Client: A phenylalanine sits among the strands that form this site on holo-[acyl-carrier-protein] synthase, from an unclassified Spirochaetota bacterium. I have a 66-residue helical minibinder to set against it.

Target sequence: MIVGTGIDLVKIIRIEELFVQYGDRFLKKILSSEEIKNIPSVQKEEYIAGRFAAKEALAKATEHRFNMTEISVLNDSSGKPFFSGKFFENEMAGKKIHLSISHDGDYAVAFVVIEA

Starting binder: HSSSRRERIRRELKEVLRELIAFFRAEGQEEAVKVLESMLSDVASFSDDLARAFLRALERILRALQ

A model of the two together, with the target as the first chain:
């Protein structure tokens, strides 16, 4: 049974502007320490935008509040993104969460579906 | 043939949106339906980049739910 959905869209140039303006303070507000460690050397703005979009989509999909820095978006061995963190062991226990992230040129988009 | 490609992207996005709307309506997910119907009405105004980004993301979710 679907119990929540969320979609979010992020202009990648907006992420670049925020990073230029605020630097590490911006990253530390939206990324977990693990995500920061994994920032790629190229096209890092796409990576950051996708994670931000995913967490915004999750926020729209759930009634529960969370701190963005305590949730990680990681990739499995096939490269598929998934959410990690104690929020998913506690508030989301027993639920299946589908996450999709896509980038094309100027945009990152994320879609979250929560299934109970 | 760029206008034909542009039309195809939007046609495919509309098809995926309609399938997701039907799925979520059957699941009683009225808020998801409302959001997706709003997107469906706006597809013609999306840039090519936005339409492609939505198409790819929504296709992945549709496949995962089926």
């Amino acid at each position: 049974m679907i119990v929540g959905t969320g979609i979010d869209l992020v202009k990648i140039i907006r992420i670049e502007e925020l990073f230029v303006q605020y630097g590490d303070r911006f990253l530390k507000k939206i990324l977990s320490s693990e995500e920061i460690k994994n920032i790629p050397s190229v096209q890092k703005e796409e990576y950051i935008a996708g994670r931000f979009a995913a967490k915004e989509a999750l926020a729209k999909a759930t009634e529960h509040r969370f701190n963005m820095t305590e949730i990680s978006v990681l990739n499995d061995s096939s490269g598929k993104p998934f959410f990690s963190g104690k929020f998913f062991e506690n508030e989301m226990a027993g639920k299946k969460i589908h996450l999709s992230i896509s980038h094309d040129g100027d945009y990152a988009v994320a879609f979250v579906v929560i299934e109970a | 043939h760029s206008s034909s490609r542009r039309e195809r992207i939007r046609r495919e996005l509309k098809e995926v949106l309609r399938e997701l709307i039907a799925f979520f309506r059957a699941e009683g997910q009225e808020e998801a339906v409302k959001v997706l119907e709003s997107m469906l009405s706006d597809v013609a105004s999306f840039s090519d980049d936005l339409a492609r980004a939505f198409l790819r993301a929504l296709e992945r979710i549709l496949r995962a739910l089926q």

Consultant: That is the target's Phe111, which faces the binder's first and third helices. Every structure and effect on binding here is a computational judgement, not a measurement.

Client: What does changing binder Ala57 to Val do to complex formation?

Consultant: It is predicted to be strongly favoured. Alanine, in the third helix, offers a backbone hydrogen bond to target Ser100. Valine keeps that and packs against target Ser100, Ile101, Ser102, Val109 and Phe111, probably filling space that a methyl group leaves empty. This variant becomes the parent sequence.

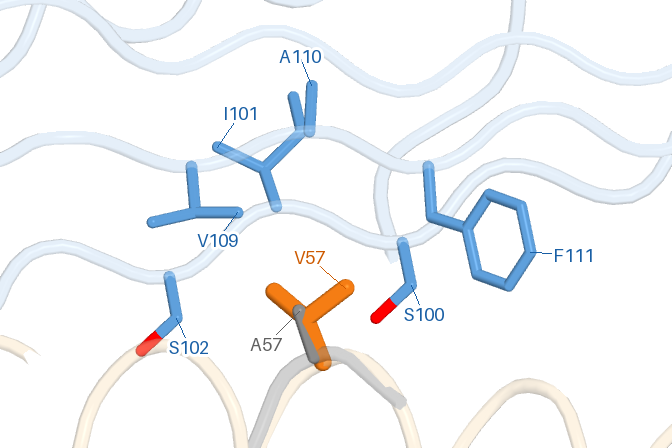
Ala57 to Val by target Ser100, Val109 and Phe111, with the old side chain gray, the new orange and target residues blue. Each close-up shows one of several predicted models, with close polar atoms joined by dashes; a bond that most other predictions lack is treated as absent in the text.

Client: Would a Leu50 to Ala variant bind less well than the parent sequence?

Consultant: Yes, less well, by prediction. Leucine, early in the third helix, lies against target Leu9 and Tyr107. Alanine reaches only Tyr107, so lost hydrophobic contact is the likely cost. Leu50 stays.

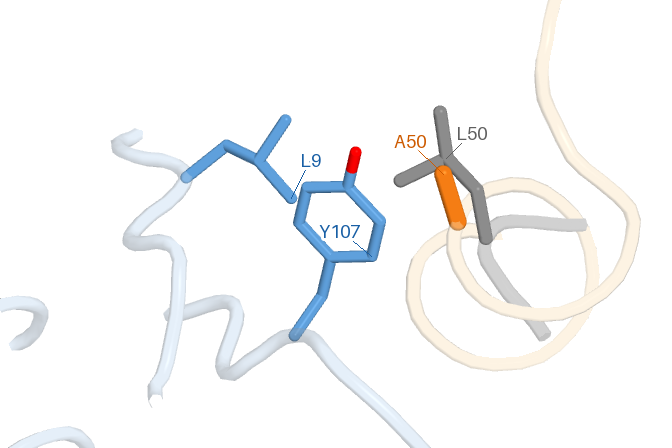
Leu50 to Ala, with target Leu9 and Tyr107.

Client: How do Arg56 to Asn, Val57 to Phe and Ala64 to Ser together affect the favourability of binding?

Consultant: It is predicted to fall sharply, with no reliable placement of the binder. In the parent sequence, Arg56 pairs with target Asp104, Val57 nestles against the strands, and Ala64 touches target His98. Phenylalanine may be too bulky, but the three effects cannot be separated.

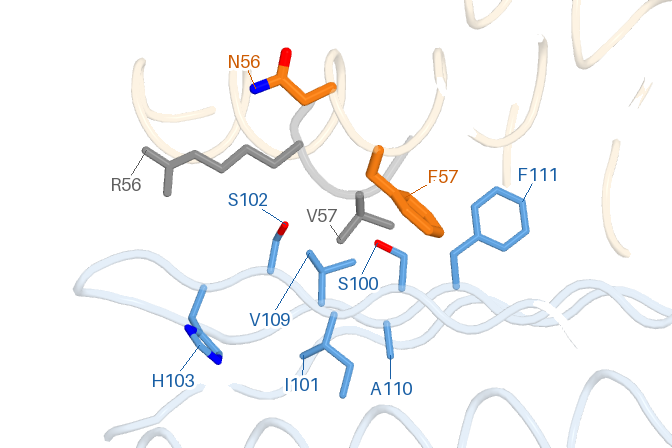
Val57 to Phe and Arg56 to Asn, near target Ser100, Ser102 and Phe111.

Client: What is the outlook for the complex with Ile61 to Ala?

Consultant: Its formation is predicted to be disfavoured. Isoleucine, one turn beyond Val57, covers target His98, Ser100, Phe111 and Val113. Alanine retains only Phe111. Binder Leu65 now reaches target Val113, apparently without making up the loss.

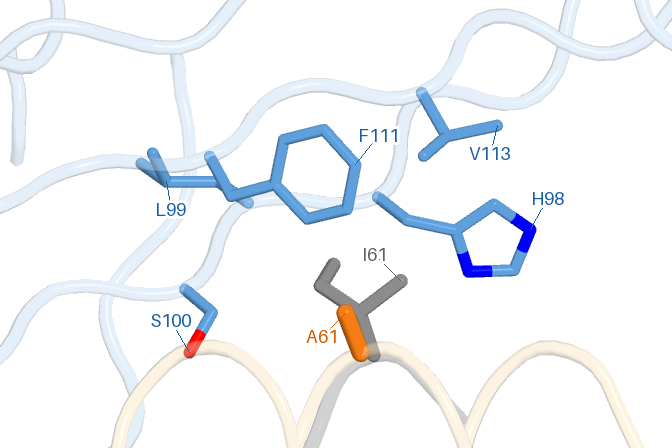
Ile61 to Ala, with target His98, Ser100, Phe111 and Val113.

Client: Would Val57 to Ser weaken binding?

Consultant: Yes, it is expected to bind far less well, and the modelled arrangement becomes uncertain. Serine is small and polar, presumably a poor substitute for valine against target Val109 and Phe111.

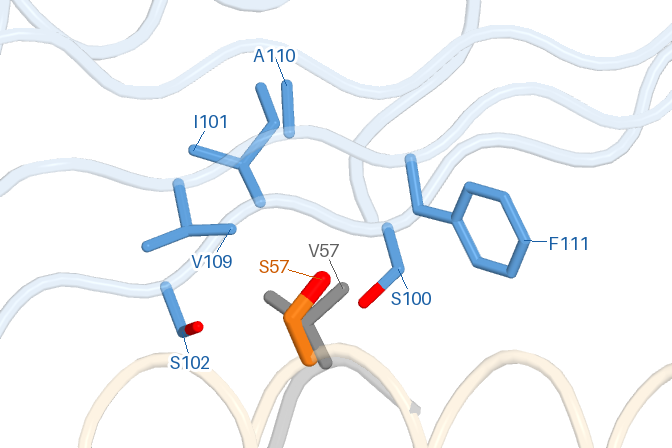
Val57 to Ser, with target Ser100, Val109 and Phe111.

Client: How does Gln29 to Arg affect the thermodynamics?

Consultant: Computed favourability drops steeply. Glutamine, in the loop after the first helix, rests on target Ile2 and hydrogen-bonds to its backbone. The longer, charged arginine may not reproduce that fit, though there is no dependable complex to inspect.

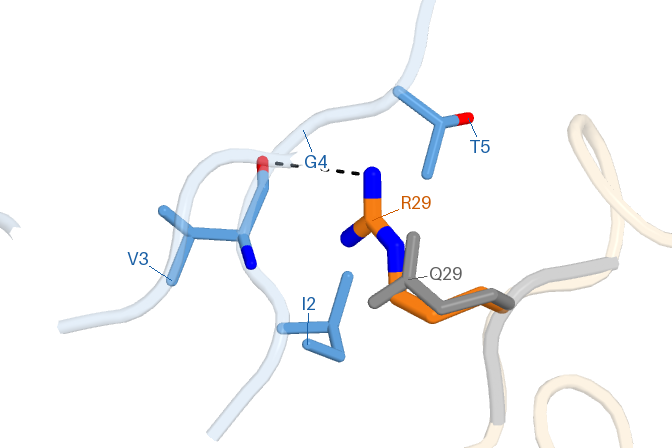
Gln29 to Arg, near target Ile2 and Thr5.

Client: What does Ile61 to Thr mean for complex formation?

Consultant: It is predicted to be heavily disfavoured, with no settled docking. Threonine branches like isoleucine but is shorter and brings a hydroxyl toward target Phe111 and Val113. Since alanine costs less, polarity probably matters here as well as size.

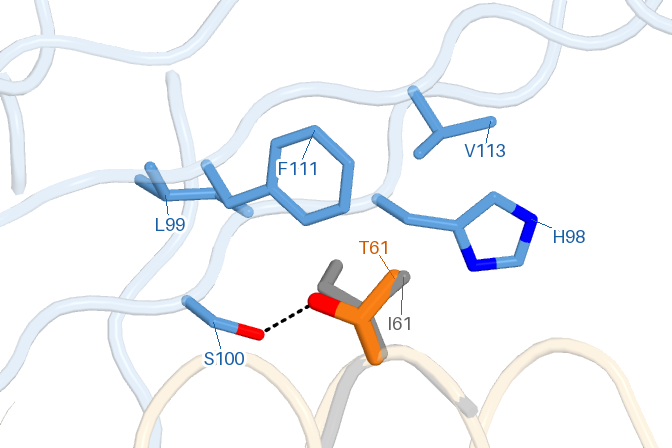
Ile61 to Thr, with target His98, Phe111 and Val113.

Client: Would Ser47 to Tyr, Asp49 to Leu and Val57 to Phe together bind less well?

Consultant: Yes, far less well in the prediction, which cannot place the binder convincingly. Loop residue Ser47 only grazes target Tyr107, while Asp49 lies against target Asp104 and Gly105. Phe57 recurs, making crowding plausible, but again it has company.

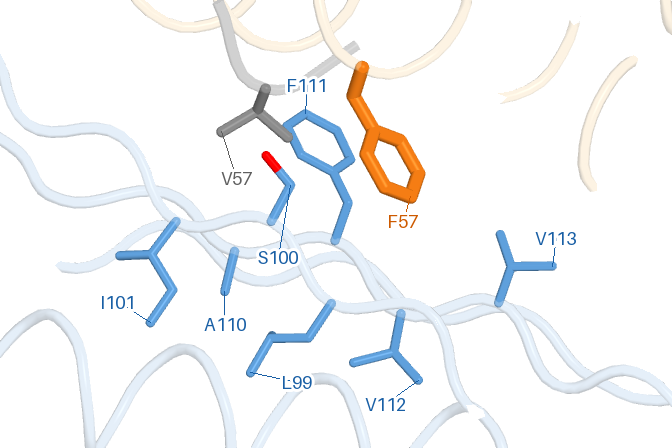
Val57 to Phe, near target Ser100, Ile101 and Phe111.

Client: And the favourability with Phe24 to Ser, Gln29 to Met and Arg52 to Lys?

Consultant: The computed value goes far down, and the binder's position is unresolved. Phe24, in the first helix, spans target Ile2, Thr5, Phe111 and Val113, which serine could hardly do. Methionine lacks glutamine's hydrogen-bonding amide, while lysine keeps the charge that pairs Arg52 with target Asp104. No single substitution can be blamed.

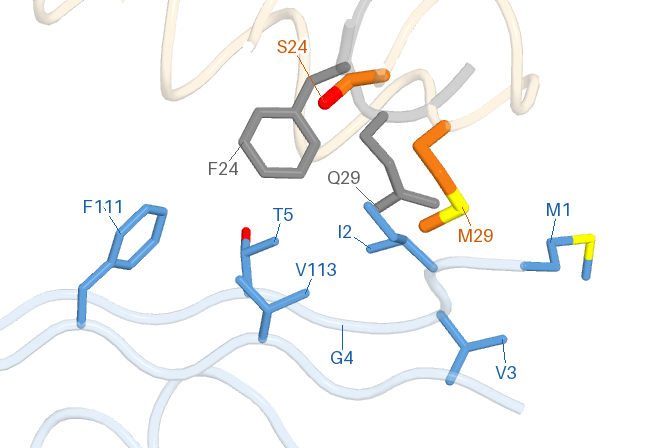
Gln29 to Met and Phe24 to Ser, near target Ile2, Thr5 and Phe111.

Client: How does the complex fare with Val57 to Tyr?

Consultant: Formation is predicted to be strongly disfavoured, with no trustworthy fit. A ring probably needs more room than exists between the helix and target Ser100, Ser102 and Val109. Alongside alanine and serine, this suggests a space suited to a compact, branched hydrophobe.

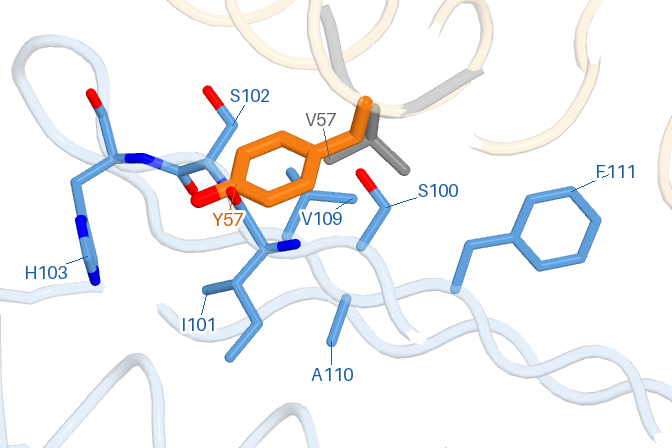
Val57 to Tyr, laid onto the parent sequence's pose, by target Ser100, Ser102 and Val109.

Client: Would Leu20 to Arg, Leu58 to Asp and Leu65 to Glu reduce binding?

Consultant: Yes, predicted binding is much poorer, and no clear arrangement emerges. Leu58 packs against target Phe111, Leu20 brushes it, and Leu65 skims target Ile2, His98 and Val113. Three charges replacing leucines could disturb both this oily interface and the binder's own core.

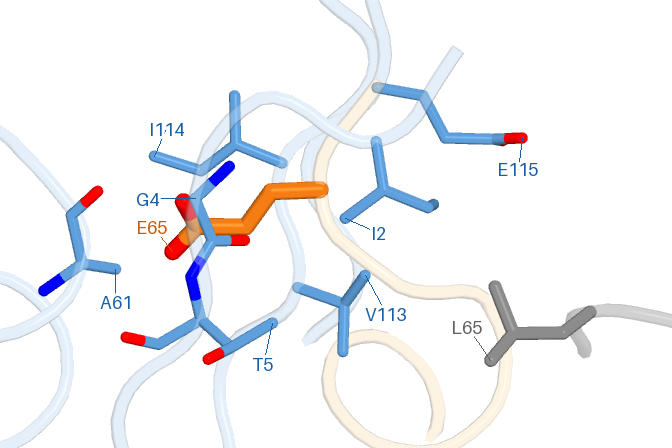
Leu65 to Glu, laid onto the parent sequence's pose, near target Ile2, Val113 and Glu115.

Client: How does favourability respond to Phe24 to Tyr with Ser47 to Leu?

Consultant: It is expected to drop greatly, and the docking is doubtful. Tyrosine adds a hydroxyl where Phe24 meets target Ile2, Phe111 and Val113, and burying it could be costly. Leucine's effect beside target Tyr107 cannot be disentangled.

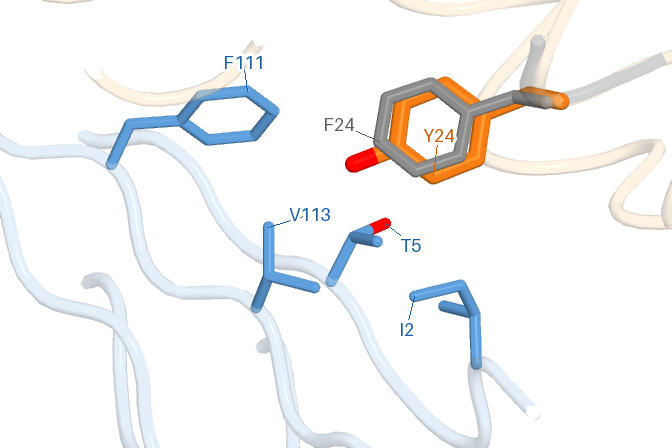
Phe24 to Tyr, with target Ile2, Thr5, Phe111 and Val113.

Client: What about complex formation with Leu20 to Ile and Arg52 to Tyr?

Consultant: It is predicted to be much less favoured, without a credible bound structure. Tyrosine cannot form Arg52's salt bridge to target Asp104. Leu20 has little target contact, but isoleucine might alter helix packing, so either could be responsible.

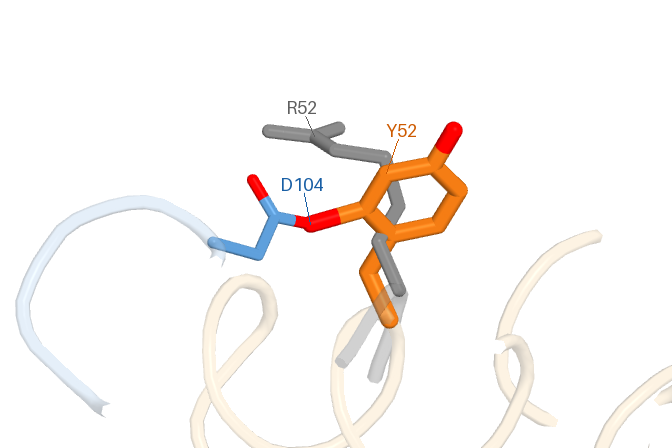
Arg52 to Tyr, with target Asp104.

Client: Would Glu27 to Asn, Phe54 to Tyr and Arg56 to Lys bind less well?

Consultant: No, this variant is predicted to bind far better. Like their predecessors, Asn27 touches target Ile2, Tyr54 packs against target Ile7 and Val109, and Lys56 pairs with target Asp104. Binder Met39 loses contact with target Ile7. These contacts do not explain the gain or single out a substitution. All three enter the parent sequence.

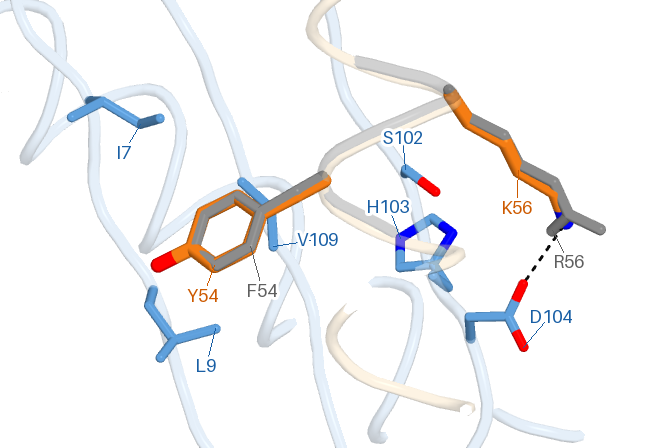
Arg56 to Lys and Phe54 to Tyr, with target Ile7, Asp104 and Val109.

Client: How do Phe23 to Lys and Phe24 to Trp affect the thermodynamics?

Consultant: Predicted favourability falls a long way. Tryptophan keeps Phe24's partners, but lysine gives up Phe23's hold on target Ile2. Uncovering that hydrophobic residue may be the cost, though the larger ring could also contribute. Both phenylalanines stay.

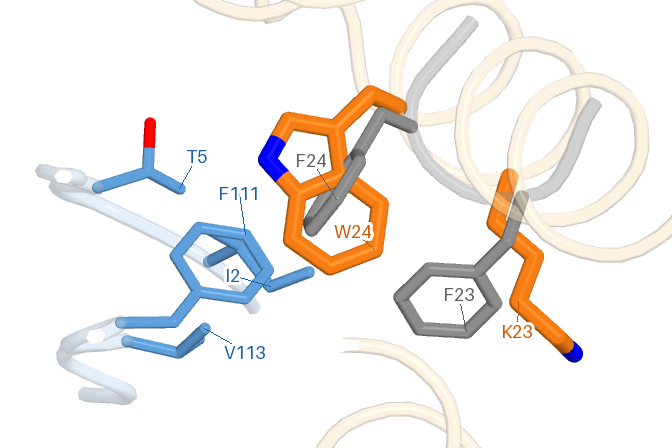
Phe24 to Trp and Phe23 to Lys, with target Ile2, Thr5 and Phe111.

Client: What do Ser47 to Pro and Arg60 to Glu do for the complex?

Consultant: Its formation is predicted to be favoured. Proline packs against target Tyr107, which serine merely grazes. Glu60 hydrogen-bonds to target Ser100, replacing arginine's bond to the backbone of target Ile101. Binder Asp49 gains a backbone partner in target Asp106, while Lys56 loses its salt bridge and Val57 its hydrogen bond. Either substitution may drive the gain, and both join the parent sequence.

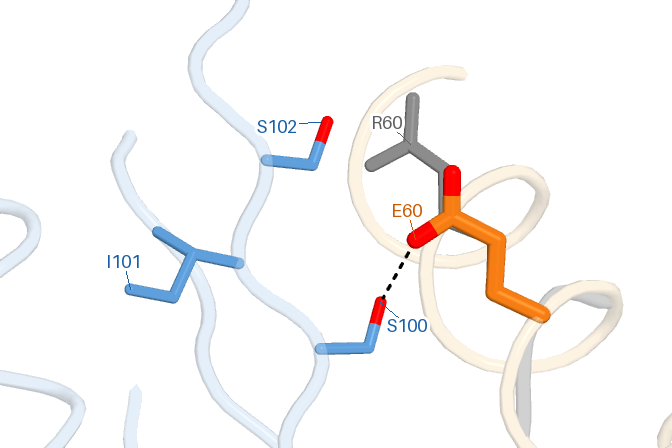
Arg60 to Glu, with target Ser100, Ile101 and Ser102.

Client: Would Lys34 to Arg, Ser41 to Ala and Lys56 to Arg weaken binding?

Consultant: No, it is expected to bind about as well. The first two, in the second helix, make no lasting target contact. Lys56 rests on target Ser102, whereas arginine hydrogen-bonds to it and restores the bridge to target Asp104. That bridge seems to add little, perhaps because water competes. The parent sequence stands.

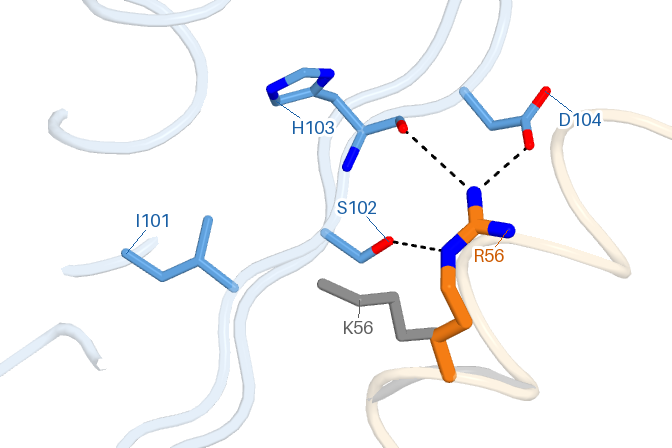
Lys56 to Arg, with target Ser102 and Asp104.

Client: How is favourability affected by Asp49 to Ser?

Consultant: It is predicted to be essentially unaffected. Aspartate touches target Asp104, Gly105 and Tyr107 and hydrogen-bonds to the backbone of target Asp106, but sits near that residue's negative charge. Serine touches only Asp104, so lost contacts and relieved repulsion may cancel. Asp49 stays.

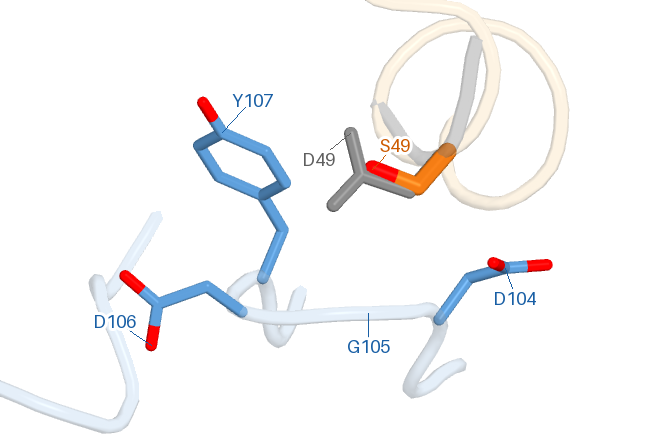
Asp49 to Ser, with target Asp104, Gly105, Asp106 and Tyr107.

Client: Which design comes out best overall?

Consultant: The one carrying Glu27 to Asn, Ser47 to Pro, Phe54 to Tyr, Arg56 to Lys, Ala57 to Val and Arg60 to Glu. It is predicted to bind far better than the start, with a confidently modelled interface.

Final binder: HSSSRRERIRRELKEVLRELIAFFRANGQEEAVKVLESMLSDVASFPDDLARAYLKVLEEILRALQ

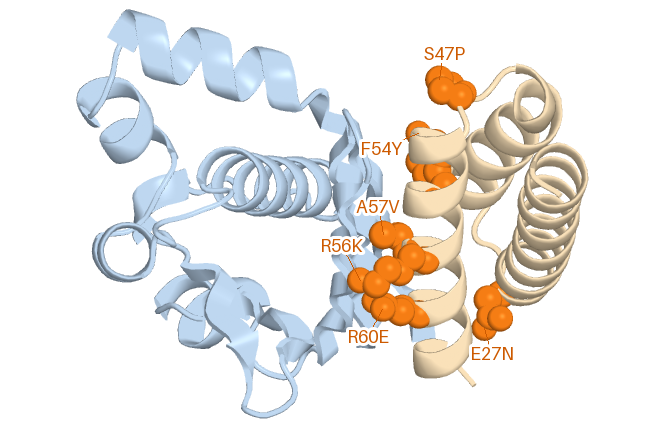
The final complex, with the target pale blue, the binder pale orange and side chains differing from the start as orange spheres.

Client: So what does this target want from a binder?

Consultant: The predictions favour close hydrophobic packing across its strands: compact Val57 and larger Ile61 around target Phe111, and Leu50 against target Leu9 and Tyr107. At target Ile2, they favour Gln29's hydrogen-bonding amide.

On evidence from combined substitutions only, they also favour phenylalanines at binder positions 23 and 24, Leu58 against target Phe111, Tyr54 over target Ile7 and Val109, and Pro47 by target Tyr107. The same caution applies to Arg52 by target Asp104 and Glu60 by target Ser100. Binder positions 49 and 56 accept some polar alternatives.

They argue against rings at binder position 57, polar side chains at 57 or 61, shrinking 50 or 61, and putting charges into the hydrophobic face.